The site on this secreted protein asks a binder to solve two chemical problems at once: covering exposed aromatic side chains, and accommodating the acidic and basic residues scattered among them. A side chain that reaches one ring may find a charge of either sign next to it.

The target sequence: MRLHSSLLALGLLTAANLASAADVAKYDGFLCCNLRTDGSWISDSNYAEDGKRVLPVGTPVSVTGFGRNRVNLKIAGEKQSIGNDYSRDLDNTAFAARYVVTADPKLKLATFPPKIRQAITDGKLTGGMTREQVLMAVGYPISSENPNLDASLWRYWRDSFSEYQVQFGPSGKLVKVTADPQLMNLVWIP

The starting binder, a 66-residue minibinder: MAFRMPPRAELERMTLSELIELLIQFLLSDDDDDDDDDDDASRKSRREMEKPLVDYIVARAERERQ

Structure prediction before any mutation:
């Protein structure tokens, strides 16, 4: 940027002020995506494991701070963190902005076709979803498998031995999910 | 430099010795130096990241035992 930068002269004053604002830059937002918590920790792998519960896309959250590899949140009065376990190429600001969005996703969700809206609500995938809609439903795929999210194929780990693949067609819409049959029943709506 | 999990295809090609070395590299990483933070959060991050490595090590060792 520039940015406003004019800001840059102002930017150093505002960097001092932005450092002060970053020190107090708690902000309110919403979860981008259906994410799984173990009670206090949300891994960016979004692994499905016993004992985790799903926090729905659009859940209101407050960003309260950062650790080296995490964003700290308050959700319904409880402390949570979204861990940057698998997207370490992102700095904390970019990581937080990925998962805590400022526009309420439920407003977008209400505009989607009913089948896609139901799939996202269920944390599952169906044909015709955009990349954004896939992200809302299942979260981001891990960076080591997916170094470029513009690619036509995304690889998701559901756990250590379960992978499913999401293929987008030339129009940018989901055309195929590939997985073992038992996993298909968990992630796919025909 | 921070530890980065390899793609699953790489983990599947590794021998037991290579997987153990990868786990050692992870455990020696500086990810647990997050001193200004909750120790519980650091432990949870470590558990999440080591899980696929441990799972592959166990599965590979079990395969060799048969």

Every structure and outcome here comes from computation, and none from an assay.

At the start, the binder's M5, R8 and L11 lie against the target's W157, with M5 also on Y86. An aspartate-rich binder loop runs past the target's R68, R70 and R88, and the binder's third helix stretches from target W41 to F161. Each variant is made from the best design so far, the incumbent, and compared with it.

R4P+M5G likely makes a far poorer binder than the incumbent. In the binder's N-terminal loop, R4 only grazes target D89, while M5 rests on target Y86 and W157. The variant cannot be placed reliably on the target. Glycine removes a hydrophobic side chain and proline restricts the backbone, so either could be responsible.

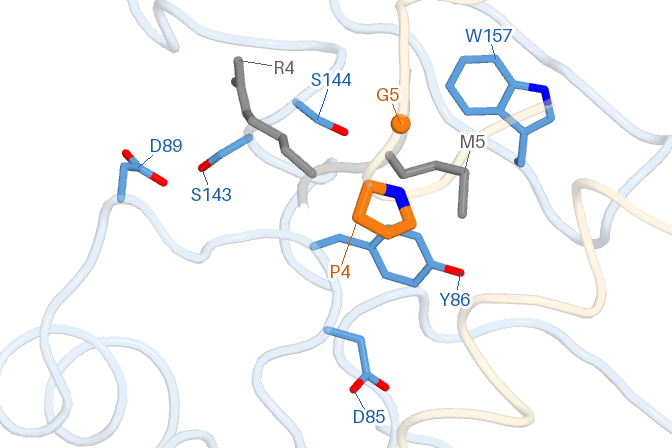
R4P+M5G near target Y86, D89 and W157, with old side chains gray, new ones orange and target residues blue. The close-ups each come from a single predicted structure, whose polar contacts are dashed; the description keeps to bonds found in a majority of the models.

Relative to the incumbent, R8L+K51R is predicted to bind far more poorly. R8, in the first helix, lies against target W157, F161 and E163 and hydrogen-bonds to the F161 backbone, while K51 in the third helix touches target E49. Leucine cannot make that side-chain bond, but with no dependable model of the complex, the cause stays uncertain.

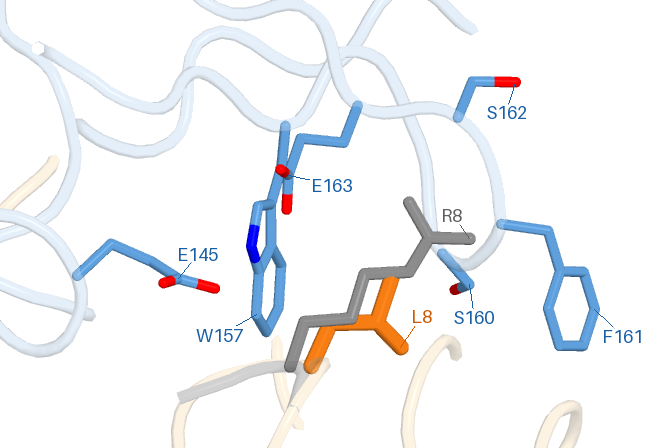
R8L, laid onto the earlier design's pose, near target E145, W157, F161 and E163.

F3Y+K51S produces much looser predicted binding. The loop residue F3 only brushes target R88, and K51 lies against target E49. Again no convincing pose emerges. Losing a positive charge beside E49 may hurt, though the added hydroxyl at position 3 is also a candidate.

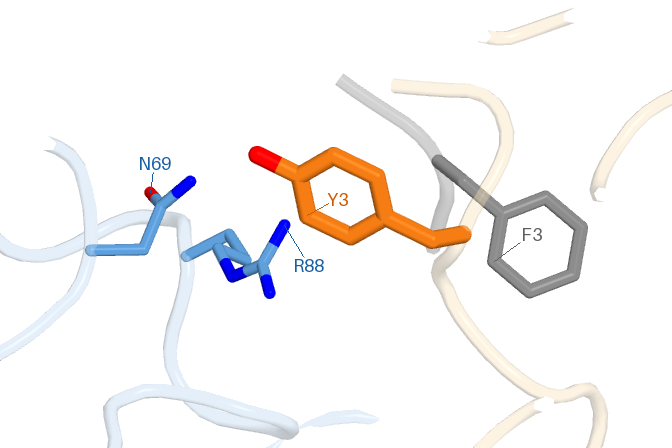
F3Y, laid onto the earlier design's pose, near target N69 and R88.

The S45K+Y56H variant gains predicted affinity and becomes the incumbent. Both changes sit in the third helix. K45 stays on target W41, gives up serine's hydrogen bond to target D85 and comes near the like charge of R88. H56 keeps tyrosine's contact with target F161 but loses those with S160. Lysine's long chain may cover the tryptophan better, but the contacts do not clearly explain the gain, and neither change can be credited alone.

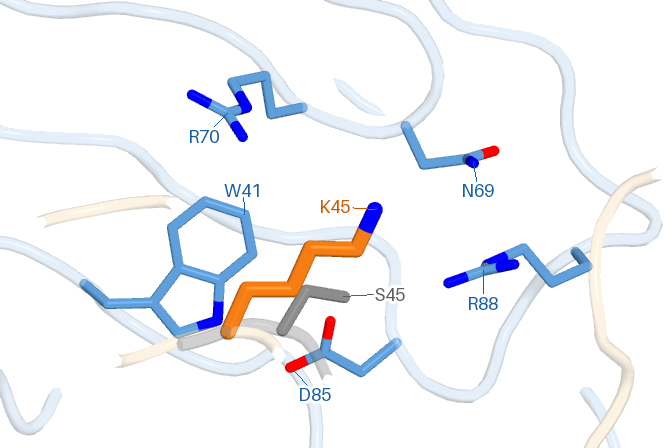
S45K beside target W41, D85 and R88.

With R4K+D30Y, the binder's modelled hold on the target is far looser. In the incumbent, R4 lies along target R88 and hydrogen-bonds to its backbone, while the backbone of D30 bonds to target R68. Neither replacement keeps a lasting contact, and the binder's F3 and D31 also lose their bonds to R88. Even a swap that conserves charge can remove an interaction, since lysine lacks arginine's flat guanidinium group.

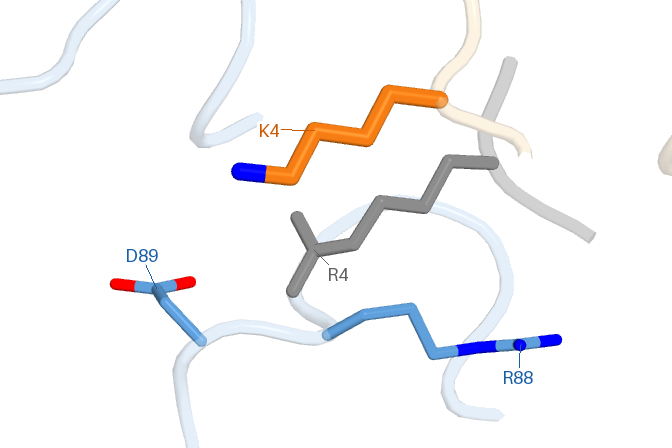
R4K beside target R88 and D89.

D38N+R47V is likely on par with the incumbent, which stays. The binder's loop residue D38 loses its salt bridge to target R70, and the asparagine merely skims target S40. Position 47, in the third helix, has no stable contact either way. A new salt bridge from binder D30 to target R68 suggests that the acidic loop can compensate for a lost charge.

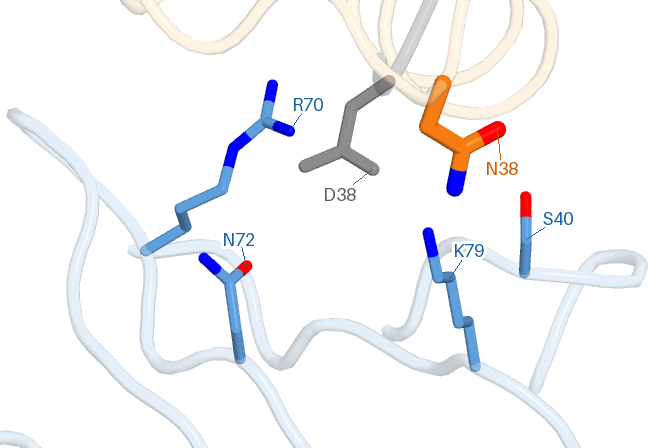
The binder's D38N near target S40, R70 and K79.

F3T+D30E is expected to make the design a far poorer binder. The backbone hydrogen bonds from F3 to target R88 and from D30 to target R68 both vanish, as does R4's bond to R88. Side chains influence how a loop lies, which may be why changing them disturbs bonds made by the main chain.

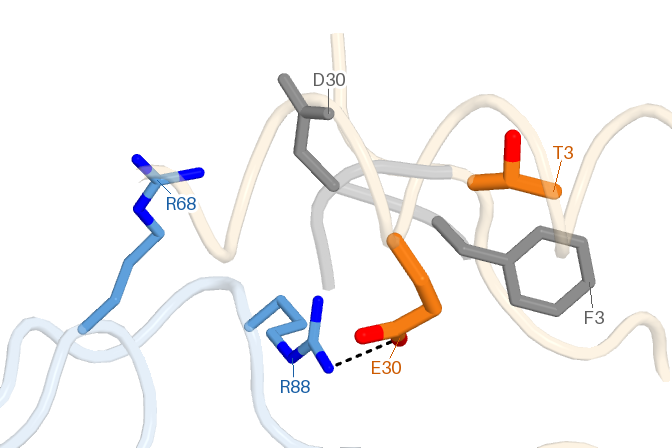
F3T+D30E near target R68 and R88.

R8P+D32G, compared with the incumbent, produces tighter computed binding, and both changes are kept. Position 8 gives up hydrogen bonds to target Y47 and E145, and the proline nestles against I142, W157 and S160. In the acidic loop, D32 has no steady partner, and its replacement lightly touches target R68. Binder H56 also gains a bond to the target's S160 backbone. Proline suits the start of a helix and stacks well on aromatic rings, a plausible explanation, although the glycine may contribute.

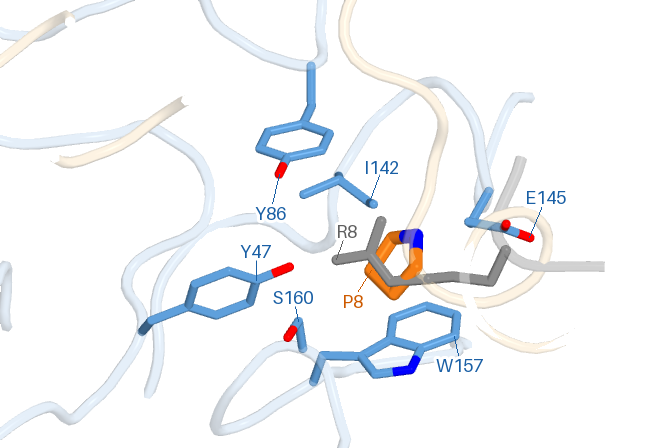
R8P among target Y47, I142, E145, W157 and S160.

The A2E+P7S variant gains affinity in the prediction and takes over as incumbent. Where A2 has no lasting contact, E2 hydrogen-bonds to target N69 and forms a salt bridge with R88, which binder D31 releases. P7 rests on target S144 and E145, whereas S7 stays on E145 and hydrogen-bonds to it. Both changes give the N-terminal loop polar partners, so either may help.

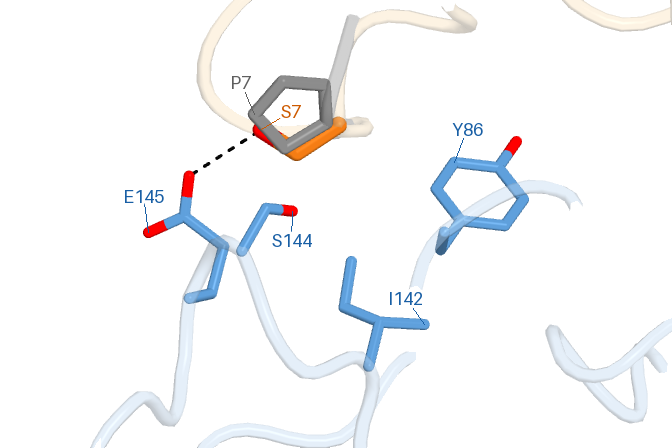
P7S beside target S144 and E145.

After P8V+E10G, the predicted hold is much looser. In the first helix, valine touches target W157 and S160 just as proline does, and glycine removes a like-charge pairing with target E145, so these contacts do not explain the loss. The cause may lie in the backbone, as valine lacks proline's rigid ring and glycine tends to destabilize a helix.

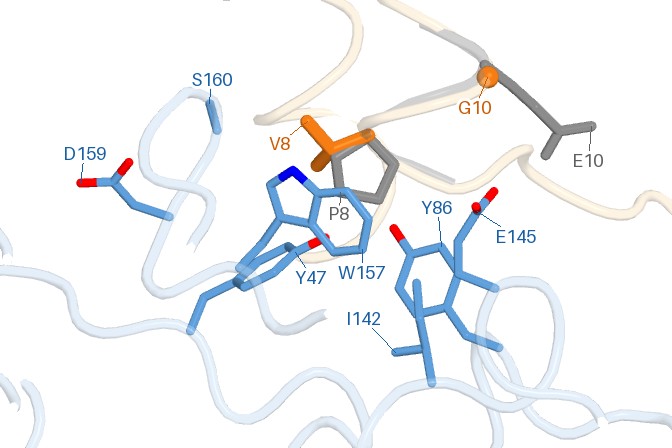
P8V+E10G near target E145, W157 and S160.

K44A+K51R likely binds about as well as the incumbent and is not carried forward. In the third helix, A44 still touches target D38 and W41 but loses lysine's hydrogen bond to the D38 backbone. R51 adds a salt bridge to target E49 while approaching the like charge of target K52. The changes may each be minor, or may cancel.

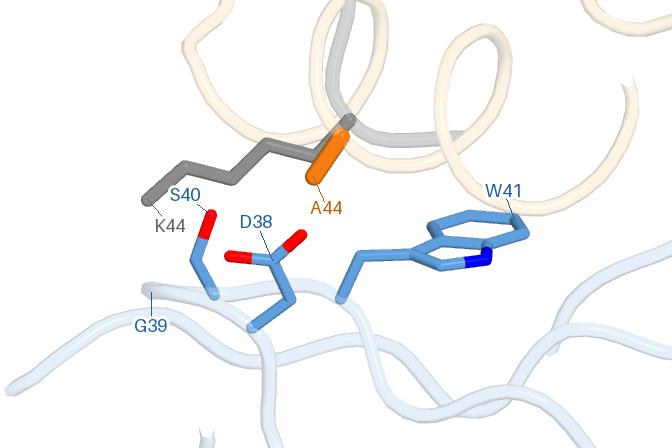
K44A beside target D38, S40 and W41.

Relative to the incumbent, P6A+K44L gives a poorer predicted binder. Loop position 6 only grazes target Y86 with either residue. L44 lies on target S40 and W41 and leaves D38, and the bond from binder D40 to target S40 disappears. A branched hydrophobic group may fit this polar edge badly, or the loop may miss proline's stiffness.

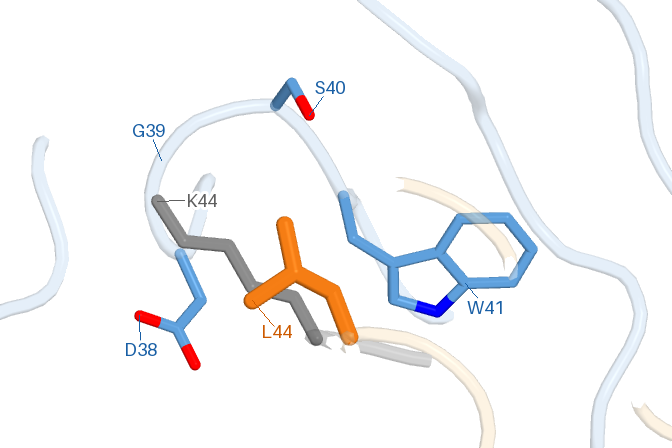
K44L beside target D38, S40 and W41.

K51R+V58L produces equivalent computed binding, so the incumbent stands. R51 again pairs with target E49 near target K52, and position 58, further along the helix, makes no steady contact before or after. The nearby positive charge may offset the new salt bridge. Arginine's apparent tolerance here also points to R8L as the likelier cause of the earlier R8L+K51R loss.

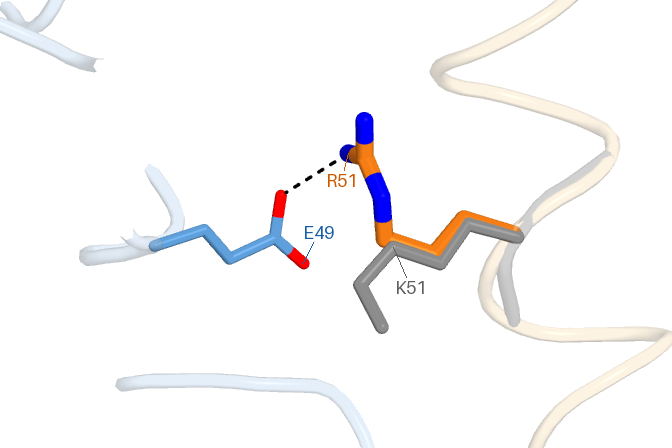
K51R beside target E49.

The M5V+P52T variant keeps its predicted affinity without displacing the incumbent. V5 retains methionine's contact with target Y86 and adds D85, while third-helix position 52 stays at the fringe, just reaching target S160. A smaller hydrophobic side chain thus seems sufficient at position 5.

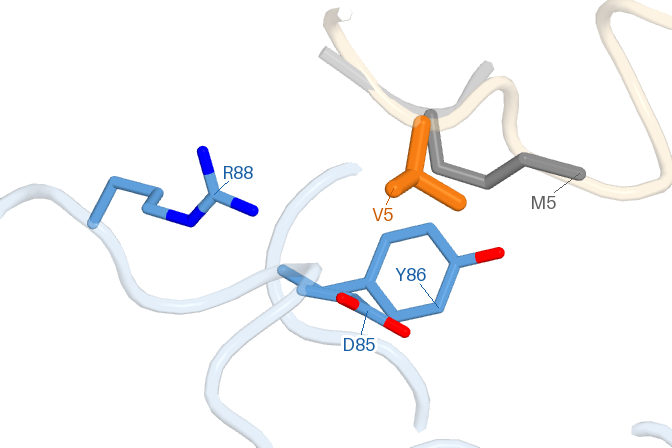
M5V near target D85, Y86 and R88.

With K45S+P52Y, the modelled hold becomes far looser. The binder's S45 remains on target W41 and regains its hydrogen bond to D85, and the bulky Y52 reaches target Y86. Along the same helix, K44, E48 and K51 lose contacts with target D38, S43 and E49, respectively. This fits a preference for a long side chain at 45, but the tyrosine could equally be shifting the helix.

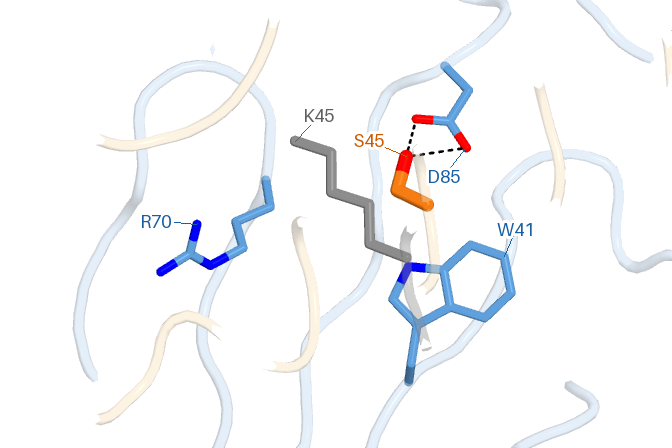
K45S beside target W41, R70 and D85.

F3Y+E48K is likely a much poorer binder than the incumbent. E48, in the third helix, lies on target W41 and S43 and forms a salt bridge with K52. The lysine pairs with target D38 instead. Y3 grazes target R88 as F3 does, yet the neighboring E2 loses its bonds to target N69 and R88. The charge reversal is a natural suspect, but F3Y has now appeared in two large losses.

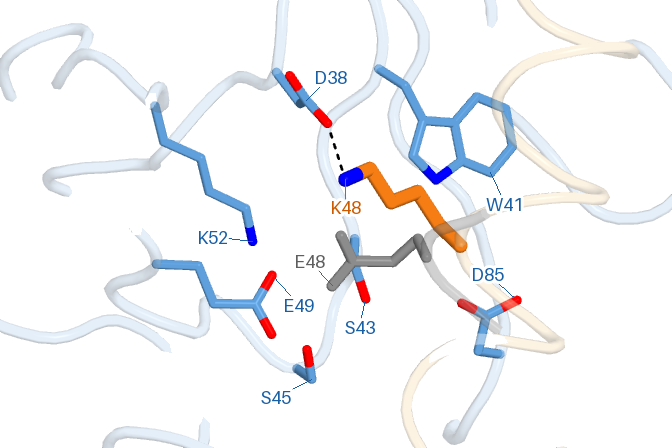
E48K among target D38, W41, S43, E49 and K52.

E2P+K45R is predicted to make an equivalent binder, and the incumbent stays. P2 gives up glutamate's bonds to target N69 and R88. R45 keeps the contact with target W41 and adds a salt bridge to D85, though it sits near the positive R88. A gain in the helix may balance a loss in the loop, or both may be small.

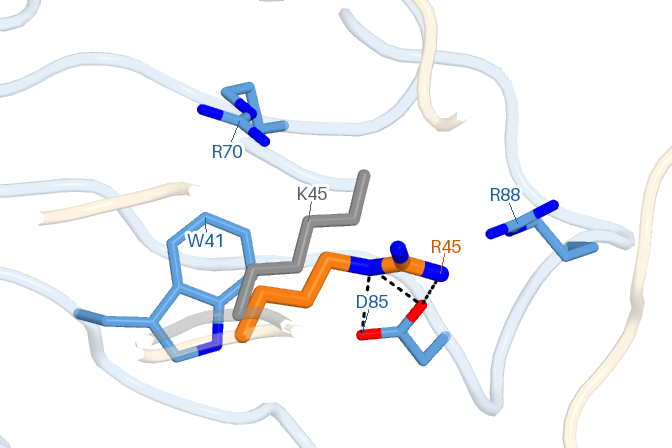
K45R beside target W41, D85 and R88.

The best design overall carries A2E+P7S+R8P+D32G+S45K+Y56H. It is predicted to bind far better than the start, with a confidently modelled interface.

Its sequence: MEFRMPSPAELERMTLSELIELLIQFLLSDDGDDDDDDDDASRKKRREMEKPLVDHIVARAERERQ

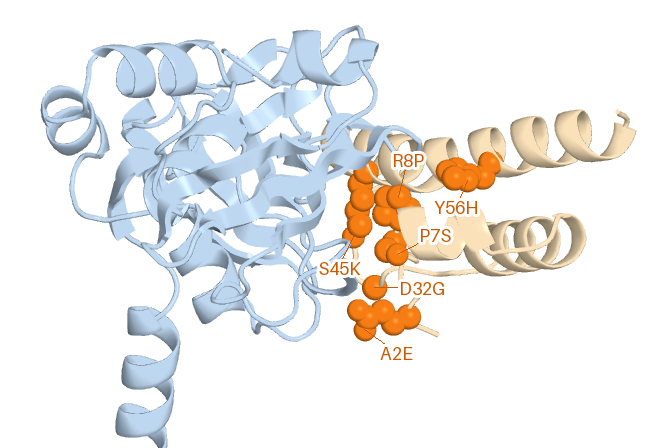
The whole final complex, with the target pale blue, the binder pale orange and side chains that differ from the start as orange spheres.

The predictions favor a binder that covers the target's aromatic residues with well-matched shapes. That means proline at binder position 8 against target W157, a hydrophobic side chain such as methionine or valine at 5 against Y86, a long lysine or arginine at 45 across W41, and histidine at 56 on F161, where it also hydrogen-bonds to target S160. Because the changes come in pairs, each of these preferences is an inference.

Around those contacts, the favored design supplies polar partners: serine at 7 for target E145, glutamate at 48 for target K52, loop aspartates at 33 and 35 for target R70, and a seemingly replaceable glutamate at 2 for target N69 and R88. Binder position 51 accepts lysine or arginine beside target E49, and 44 accepts lysine or alanine. The predictions argue against disturbing the binder's F3, R4 and D30, however modest their contacts look. They also disfavor variants with glycine at 5 or 10, leucine or valine at 8, leucine at 44, lysine at 48 or tyrosine at 52. An added salt bridge is no guarantee of better predicted binding on a surface where opposite charges sit so close together.